# A nanobody against a RelE/ParE family toxin

The starting design was a 116-residue nanobody (VHH) with no reliably predicted position on its target, a bacterial RelE/ParE family toxin from a type II toxin-antitoxin system.

Target sequence: MPSKKVGLHEAAFAEAQAAYDWYATRNPAAAAAFIDELDHAIEQIGMFPDTGPSHLSGTRRYVMRRFPFTVIYRERERTIEIVAVAHARRRPGYWKERLKH

Starting nanobody: EVQLVESGGGLVQAGGSLGLSCSASGLIFGPYEMGWYRQAPGKQREFVARISLFGNTNYADTVKGRFTISRDNAKNTVYLQMNSLKPEDTAVYYCSSSGGGDDDYWGQGTLVTVSS

Structure prediction before any mutation:
């Protein structure tokens, strides 16, 4: 199946960058693994957007297997928007304001 | 309005090098993937290279080892360093980005001519 193009909300981009930076200062191998798993998650989301479990406010989620993050996304007409790269300790739904665009 | 602006094209002799850049402005969403495509006269547009947010790259077989893609995430800018150029590399080069909503975005292109 053709995959949809994926873009990150500004705040989701910042979250992904912050997570990477945190790992990179502590364990470069973990930082590399985080990027690999995030890239894989985004590829899967683009290819199979309907398979992620439904989540709050019409979003879906992809739970990263090796890291305590969940990728929150929504399907647009021709693209997929990553709304958050949410750490497991964040308040559920903290990203909802990002959907009003 | 989303704009992609390519620059750096020109005339170069075979075996030479040329660097292209593409700046994105007006994006609502940060593009996870940016890339380069090219179109020679009378041919279909073809994939050249792509790069993800964190530096994972893919190249067409015809350019591997000669071209290098990179990006500056703070500037939403993608670069293509082209070395060991061949006349077959002559084309209009387009940058691409996803991250401005529902549509793919393409620049207006920059012409690269490689003379033998």
């Amino acid at each position: 199946m053709p995959s949809k193009k994926v873009g990150l909300h500004e705040a989701a981009f910042a979250e992904a960058q912050a997570a990477y930076d945190w790992y990179a200062t502590r364990n470069p191998a973990a930082a590399a693994a985080f990027i690999d798993e995030l890239d894989h998650a985004i590829e899967q989301i683009g290819m199979f957007p309907d398979t992620g479990p439904s989540h709050l406010s019409g979003t879906r989620r992809y739970v990263m297997r090796r890291f305590p993050f969940t990728v929150i996304y929504r399907e647009r007409e021709r693209t997929i928007e990553i709304v958050a790269v949410a750490h497991a300790r964040r308040r559920p739904g903290y990203w909802k304001e990002r959907l009003k665009h | 309005e989303v704009q992609l602006v390519e620059s750096g094209g020109g005339l170069v002799q075979a075996g030479g090098s040329l660097g292209l850049s593409c700046s994105a402005s007006g994006l609502i969403f940060g593009p996870y993937e940016m890339g380069w495509y090219r179109q020679a006269p009378g041919k279909q547009r073809e994939f050249v290279a792509r790069i993800s947010l964190f530096g994972n790259t893919n190249y067409a077989d015809t350019v591997k080892g000669r071209f290098t893609i990179s990006r500056d995430n703070a500037k939403n800018t993608v670069y293509l360093q082209m070395n060991s150029l061949k006349p077959e590399d002559t084309a209009v080069y387009y940058c691409s980005s996803s991250g401005g909503g529902d549509d793919d975005y393409w620049g207006q292109g920059t012409l690269v001519t490689v003379s033998s």

All structures here were predicted, and all effects were computed at their interfaces rather than measured. Each variant carried one swap and was compared with the parent, meaning the best design up to that point. Residues are numbered sequentially along each chain, not by an antibody scheme.

## The CDR2 loop

The F54→Y variant, altered in the binder's CDR2, was expected to bind less avidly than the starting design, which stayed the parent. Tyrosine keeps the aromatic ring and adds a hydroxyl at its tip, a group that is costly to bury without a partner. Neither design could be placed on the target with confidence, so no contacts explained the result.

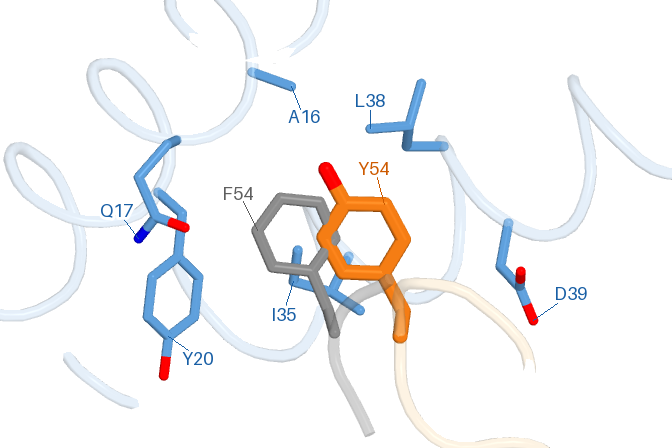
The F54→Y swap, with the old side chain in gray, the new one in orange, and target residues A16, Q17, Y20, I35, L38 and D39 in blue. The close-ups each come from a single predicted structure, whose polar contacts are dashed; the text follows the consensus of the predictions, so the two can differ.

In the computational screen, S52→T, also in CDR2, was predicted to strengthen binding. Where the parent's placement had been uncertain, this variant took up a defined position, with its T52 hydrogen-bonded to the target's D39 and resting against it. Threonine keeps serine's hydroxyl and adds a methyl group, and the extra bulk may have helped settle the loop. The variant became the parent.

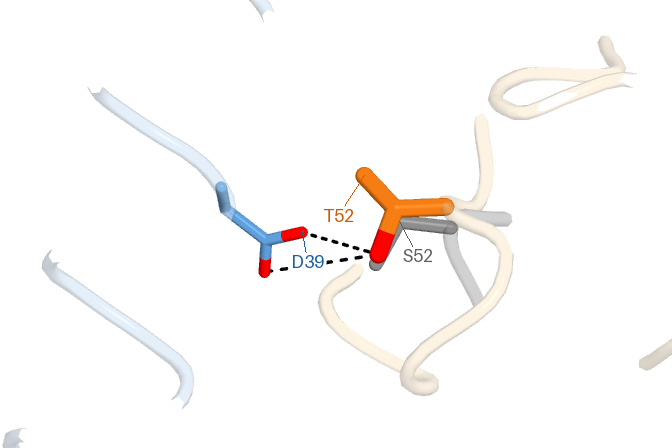
The S52→T swap, shown with target residue D39.

## CDR1 and the target's N-terminal strand

The predicted verdict on Y32→L, in CDR1, was much worse binding. In the parent, Y32 made a backbone-to-backbone hydrogen bond with V6 in a target strand and lay against the target's V6, L8, D39 and I42. It also hydrogen-bonded to both the backbone and the side chain of D39, so it linked the strand to a helix. With leucine, the binder had no dependable placement. Leucine is hydrophobic but has neither a flat ring nor a hydroxyl, and it probably could not serve this partly polar site. Y32 was kept.

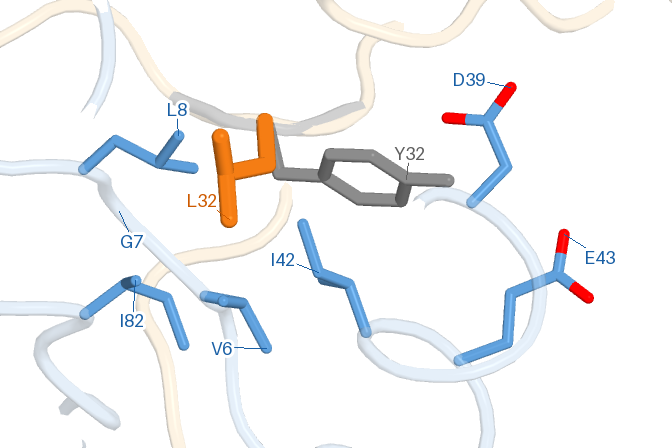
The Y32→L variant laid onto the parent's pose, with target residues including V6, L8, D39 and I42.

The computed binding call for Y32→M was a large loss. The tyrosine's contacts with the target's strand and helix gave way to a complex too uncertain to interpret. Methionine is longer and more flexible than leucine, so extra nonpolar reach apparently did not make up for the missing ring and hydroxyl. The parent was unchanged.

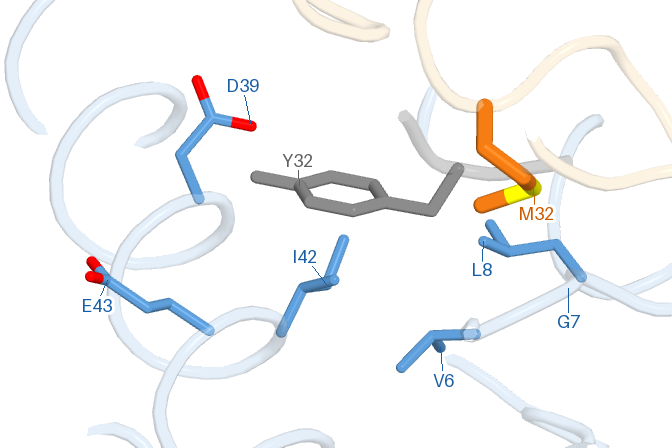
The Y32→M swap, shown with target residues V6, G7, L8, D39, I42 and E43.

Introducing I28→P into CDR1 was predicted to lower binding sharply. The parent's I28 only grazed the target's H101, yet the proline variant had no well-defined position on the target. So small a contact did not explain so large an effect. Proline restricts the backbone and removes its amide hydrogen, and it may have distorted the loop that presents the binder's Y32. The swap was dropped.

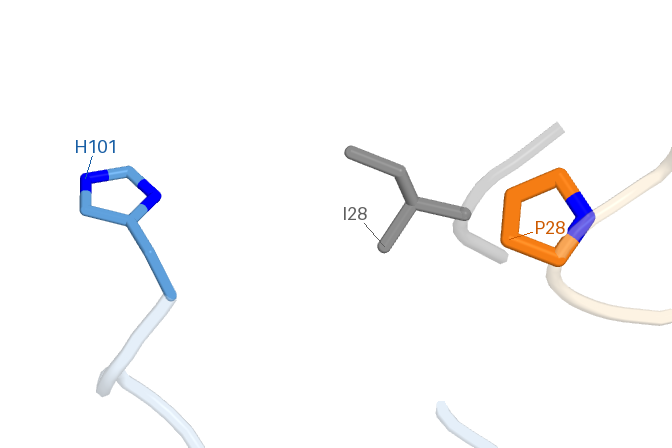
The I28→P swap, shown with target residue H101.

The G30→L variant, also in CDR1, was expected to bind far more avidly than the parent. Glycine had offered only a backbone hydrogen bond to the backbone of the target's L8. Leucine kept that bond and laid its side chain against E10 and F13 on a target helix. The likely benefit was that it covered nonpolar surface, particularly the F13 ring, without disturbing the backbone pairing. This variant, carrying both T52 and L30, became the parent.

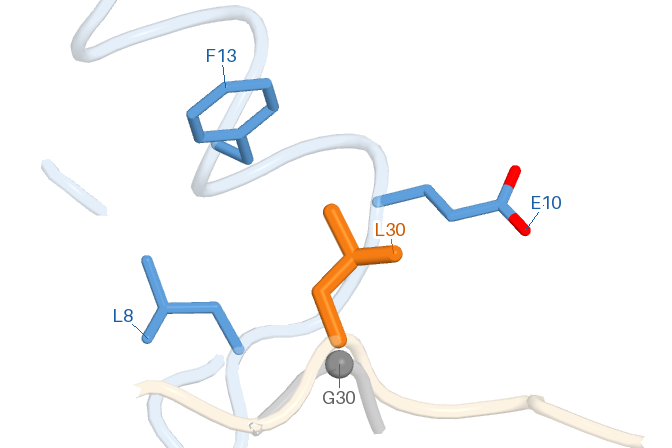
The G30→L swap, shown with target residues L8, E10 and F13.

## The helical face and the neighbouring strand

The screen predicted that F54→L, in CDR2, would weaken binding. The parent's F54 sat in a mostly hydrophobic patch formed by the target's L8, F13, A16, I35, L38, D39 and I42. Leucine reached only I35, L38 and D39, and the binder's Y32 also lost its packing against the target's D39. The smaller side chain seemed unable to span the patch as the ring had. F54 stayed.

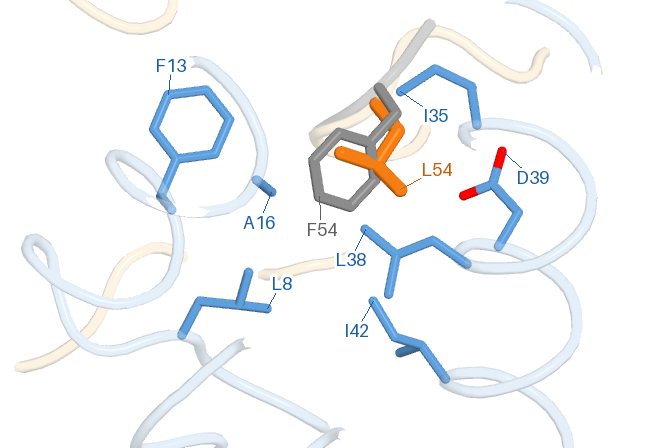
The F54→L swap, shown with target residues L8, F13, A16, I35, L38, D39 and I42.

For P31→M, in CDR1, the modelled verdict was worse binding. Proline had only brushed the target's V6 and G7, whereas methionine packed against its K5. Elsewhere, however, the binder's F29 came away from the target's H101, its T52 lost the hydrogen bond to the target's D39, and its F54 left the target's L8. Proline may have mattered more for holding the loop in shape than for anything it touched. The swap was not carried forward.

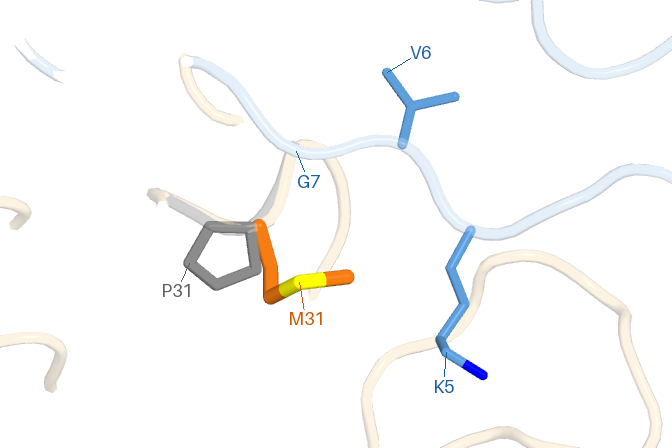
The P31→M swap, shown with target residues K5, V6 and G7.

The predicted binding call for F54→M, in CDR2, was a loss. Methionine still met the target's F13, A16, I35 and L38 but gave up L8, D39 and I42, and the binder's F29 no longer rested on the target's H101. A slim, flexible chain probably filled this broad patch less completely than a rigid ring. The parent kept its phenylalanine.

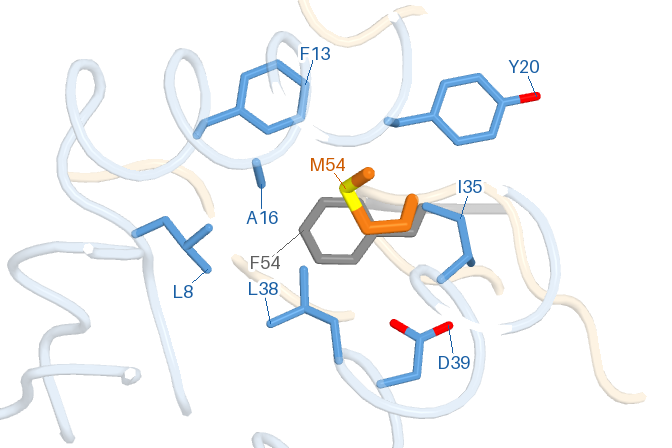
The F54→M swap, shown with target residues L8, F13, A16, Y20, I35, L38 and D39.

Introducing Y32→T into CDR1 was expected to lower binding greatly. The parent's tyrosine bridged from the target's V6 and L8 to its D39 and I42, while the threonine variant could not be positioned reliably. Threonine has a hydroxyl but holds it close to the backbone, probably too far from D39, and it offers little surface for packing. The swap was discarded.

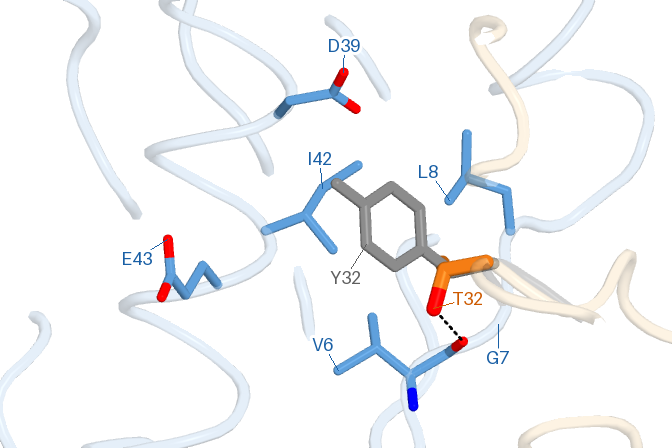
The Y32→T swap, shown with target residues V6, G7, L8, D39, I42 and E43.

The L53→P variant, in CDR2, was predicted to bind far less avidly than the parent. The binder's L53 had nestled against the target's L8 and F13, and with proline no trustworthy arrangement of the complex emerged. Proline may have both removed that hydrophobic contact and bent the backbone between the binder's T52 and F54, effects this variant could not separate. L53 was retained.

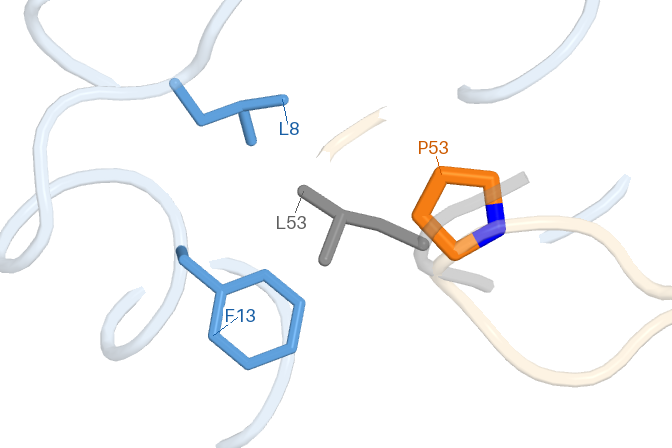
The L53→P swap, shown with target residues L8 and F13.

## Around the acidic residues of the helices

In the screen, T52→Y in CDR2 was predicted to leave binding about the same. Threonine's hydrogen bond to the target's D39 was replaced by a glancing contact with its E43, and the binder's Y32 lost its hydrogen bond to the D39 backbone. The contacts did not explain why these losses cost so little, but the result suggested that the bond from position 52 was dispensable in this parent. With no clear gain, T52 stayed.

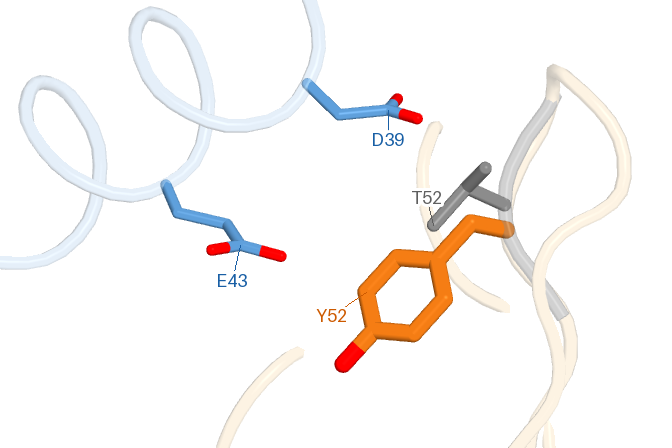
The T52→Y swap, shown with target residues D39 and E43.

The computed verdict on L30→A, in CDR1, was weaker binding. Alanine preserved the backbone hydrogen bond with the target's L8 but no longer reached its E10 and F13. The binder's F29 also lost contact with the target's H9, and its F54 with the target's L8, although its S98 gained a hydrogen bond to the backbone of the target's V6. Together with the earlier glycine, this supported the idea that position 30 benefited from side-chain bulk as well as backbone pairing. L30 was kept.

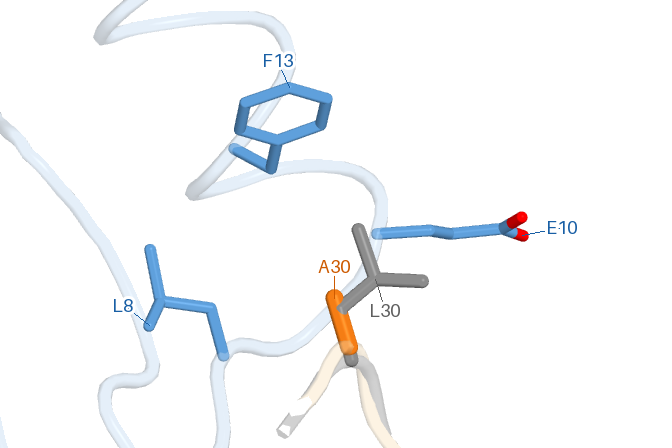
The L30→A swap, shown with target residues L8, E10 and F13.

The predicted binding call for N56→R, in CDR2, was a gain. Asparagine had scarcely reached the target's D39, while the longer arginine lay against it. That stretch of target helix carries D36, D39 and E43, so a positive charge plausibly suited it, although no salt bridge from the arginine appeared in the model. The variant became the parent, adding R56 to L30 and T52.

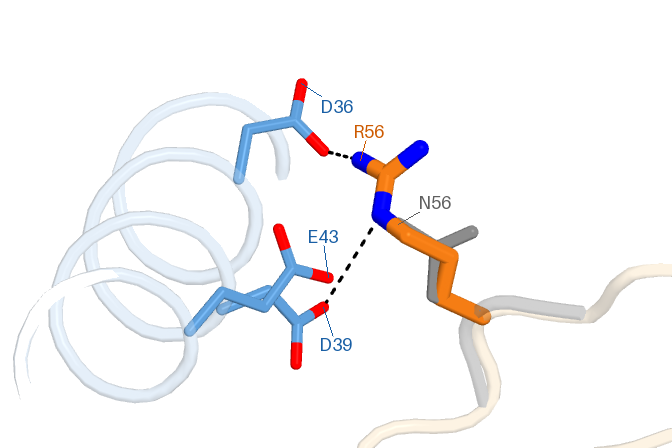
The N56→R swap, shown with target residues D36, D39 and E43.

## CDR3 and the aromatic contacts

Introducing S98→A into CDR3 was expected to leave binding essentially intact. Serine and alanine both rested against the target's K5, which suggested that the hydroxyl added little and that either small residue could make the contact. The parent kept S98.

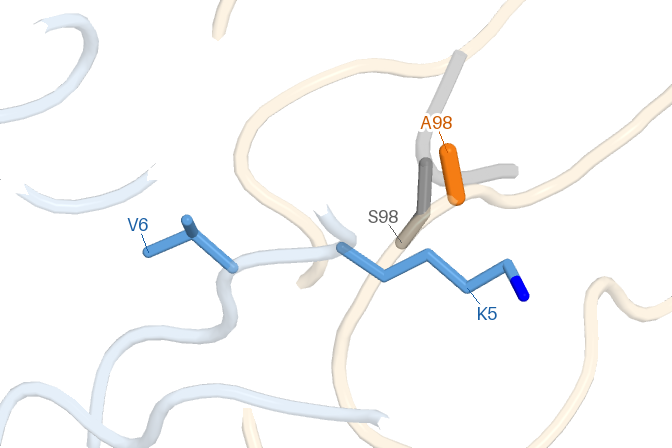
The S98→A swap, shown with target residues K5 and V6.

The F54→W variant, in CDR2, was predicted to bind less avidly than the parent. In this parent, F54 touched the target's F13, A16, I35, L38, D39 and I42. Tryptophan kept much of that patch, added L8 and traded packing against D39 for a hydrogen bond, but it lost I42. Meanwhile the binder's Y32 lost its packing against the target's D39 and its hydrogen bond to that residue's backbone. The larger ring may have made room for itself at the tyrosine's expense. The swap was dropped.

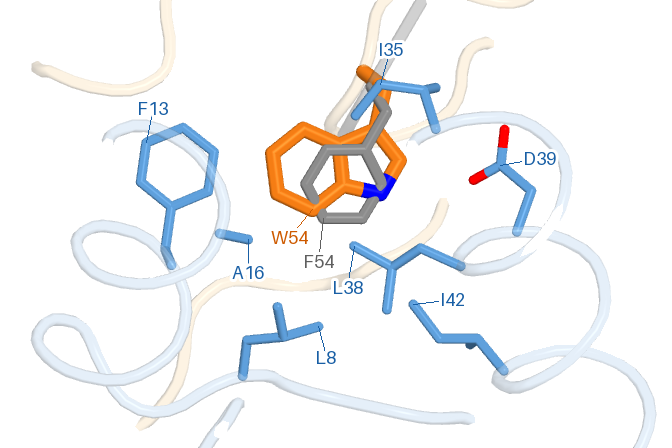
The F54→W swap, shown with target residues L8, F13, A16, I35, L38, D39 and I42.

Screened again, now in the parent carrying R56, the CDR1 swap Y32→T was predicted to weaken binding severely. The tyrosine had still made its hydrogen bonds and packing contacts across the target's V6, L8, D39 and I42, and without it the binder's position again became uncertain. The arginine in CDR2 evidently could not compensate, and the parent stood.

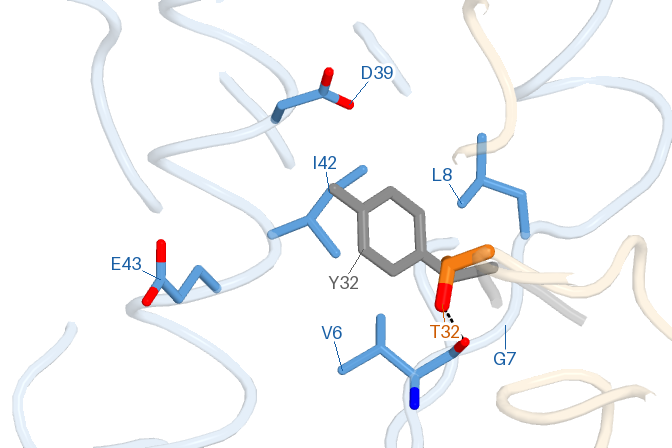
The Y32→T swap in the parent carrying R56, shown with target residues V6, G7, L8, D39, I42 and E43.

## The whole interface

The best design overall combined S52→T, G30→L and N56→R. It was predicted to bind far better than the starting nanobody, though its modelled interface was only moderately certain.

Final nanobody: EVQLVESGGGLVQAGGSLGLSCSASGLIFLPYEMGWYRQAPGKQREFVARITLFGRTNYADTVKGRFTISRDNAKNTVYLQMNSLKPEDTAVYYCSSSGGGDDDYWGQGTLVTVSS

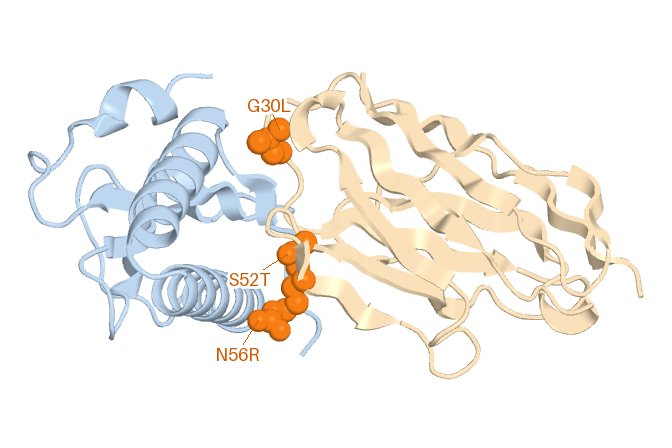
The whole final complex, with the target in pale blue, the binder in pale orange and the side chains that differ from the start as orange spheres.

CDR1 and CDR2 made most of the final interface. The binder's L30 and Y32 paired through their backbones with the target's L8 and V6, while its F29 lay against the target's G7, L8, H9, E81 and H101. The binder's L30, L53, F54 and framework residue N73 gathered around the target's F13, and its Y32, T52, F54 and R56 converged on the target's D39. From CDR3, S98 touched the target's K5 and D103 formed a salt bridge with the target's R78. The binder's F29, N73 and D103 were never varied, so their importance remained untested.

Against this target, the predictions favored a binder that paired with the strand, covered the hydrophobic face of the helices and brought polar or positive groups to D39. On the binder, that meant tyrosine at 32, a sizeable hydrophobic residue such as leucine at 30, and leucine at 53. Phenylalanine at 54 outdid tyrosine, tryptophan, leucine and methionine, and arginine at 56 outdid asparagine. There was more freedom at 52, where threonine beat serine and tyrosine later did about as well as threonine, and at 98, which accepted serine or alanine. The predictions argued most strongly against replacing Y32 with the nonaromatic residues tried and against placing proline at 28 or 53, while they favored keeping the existing proline at 31 over methionine.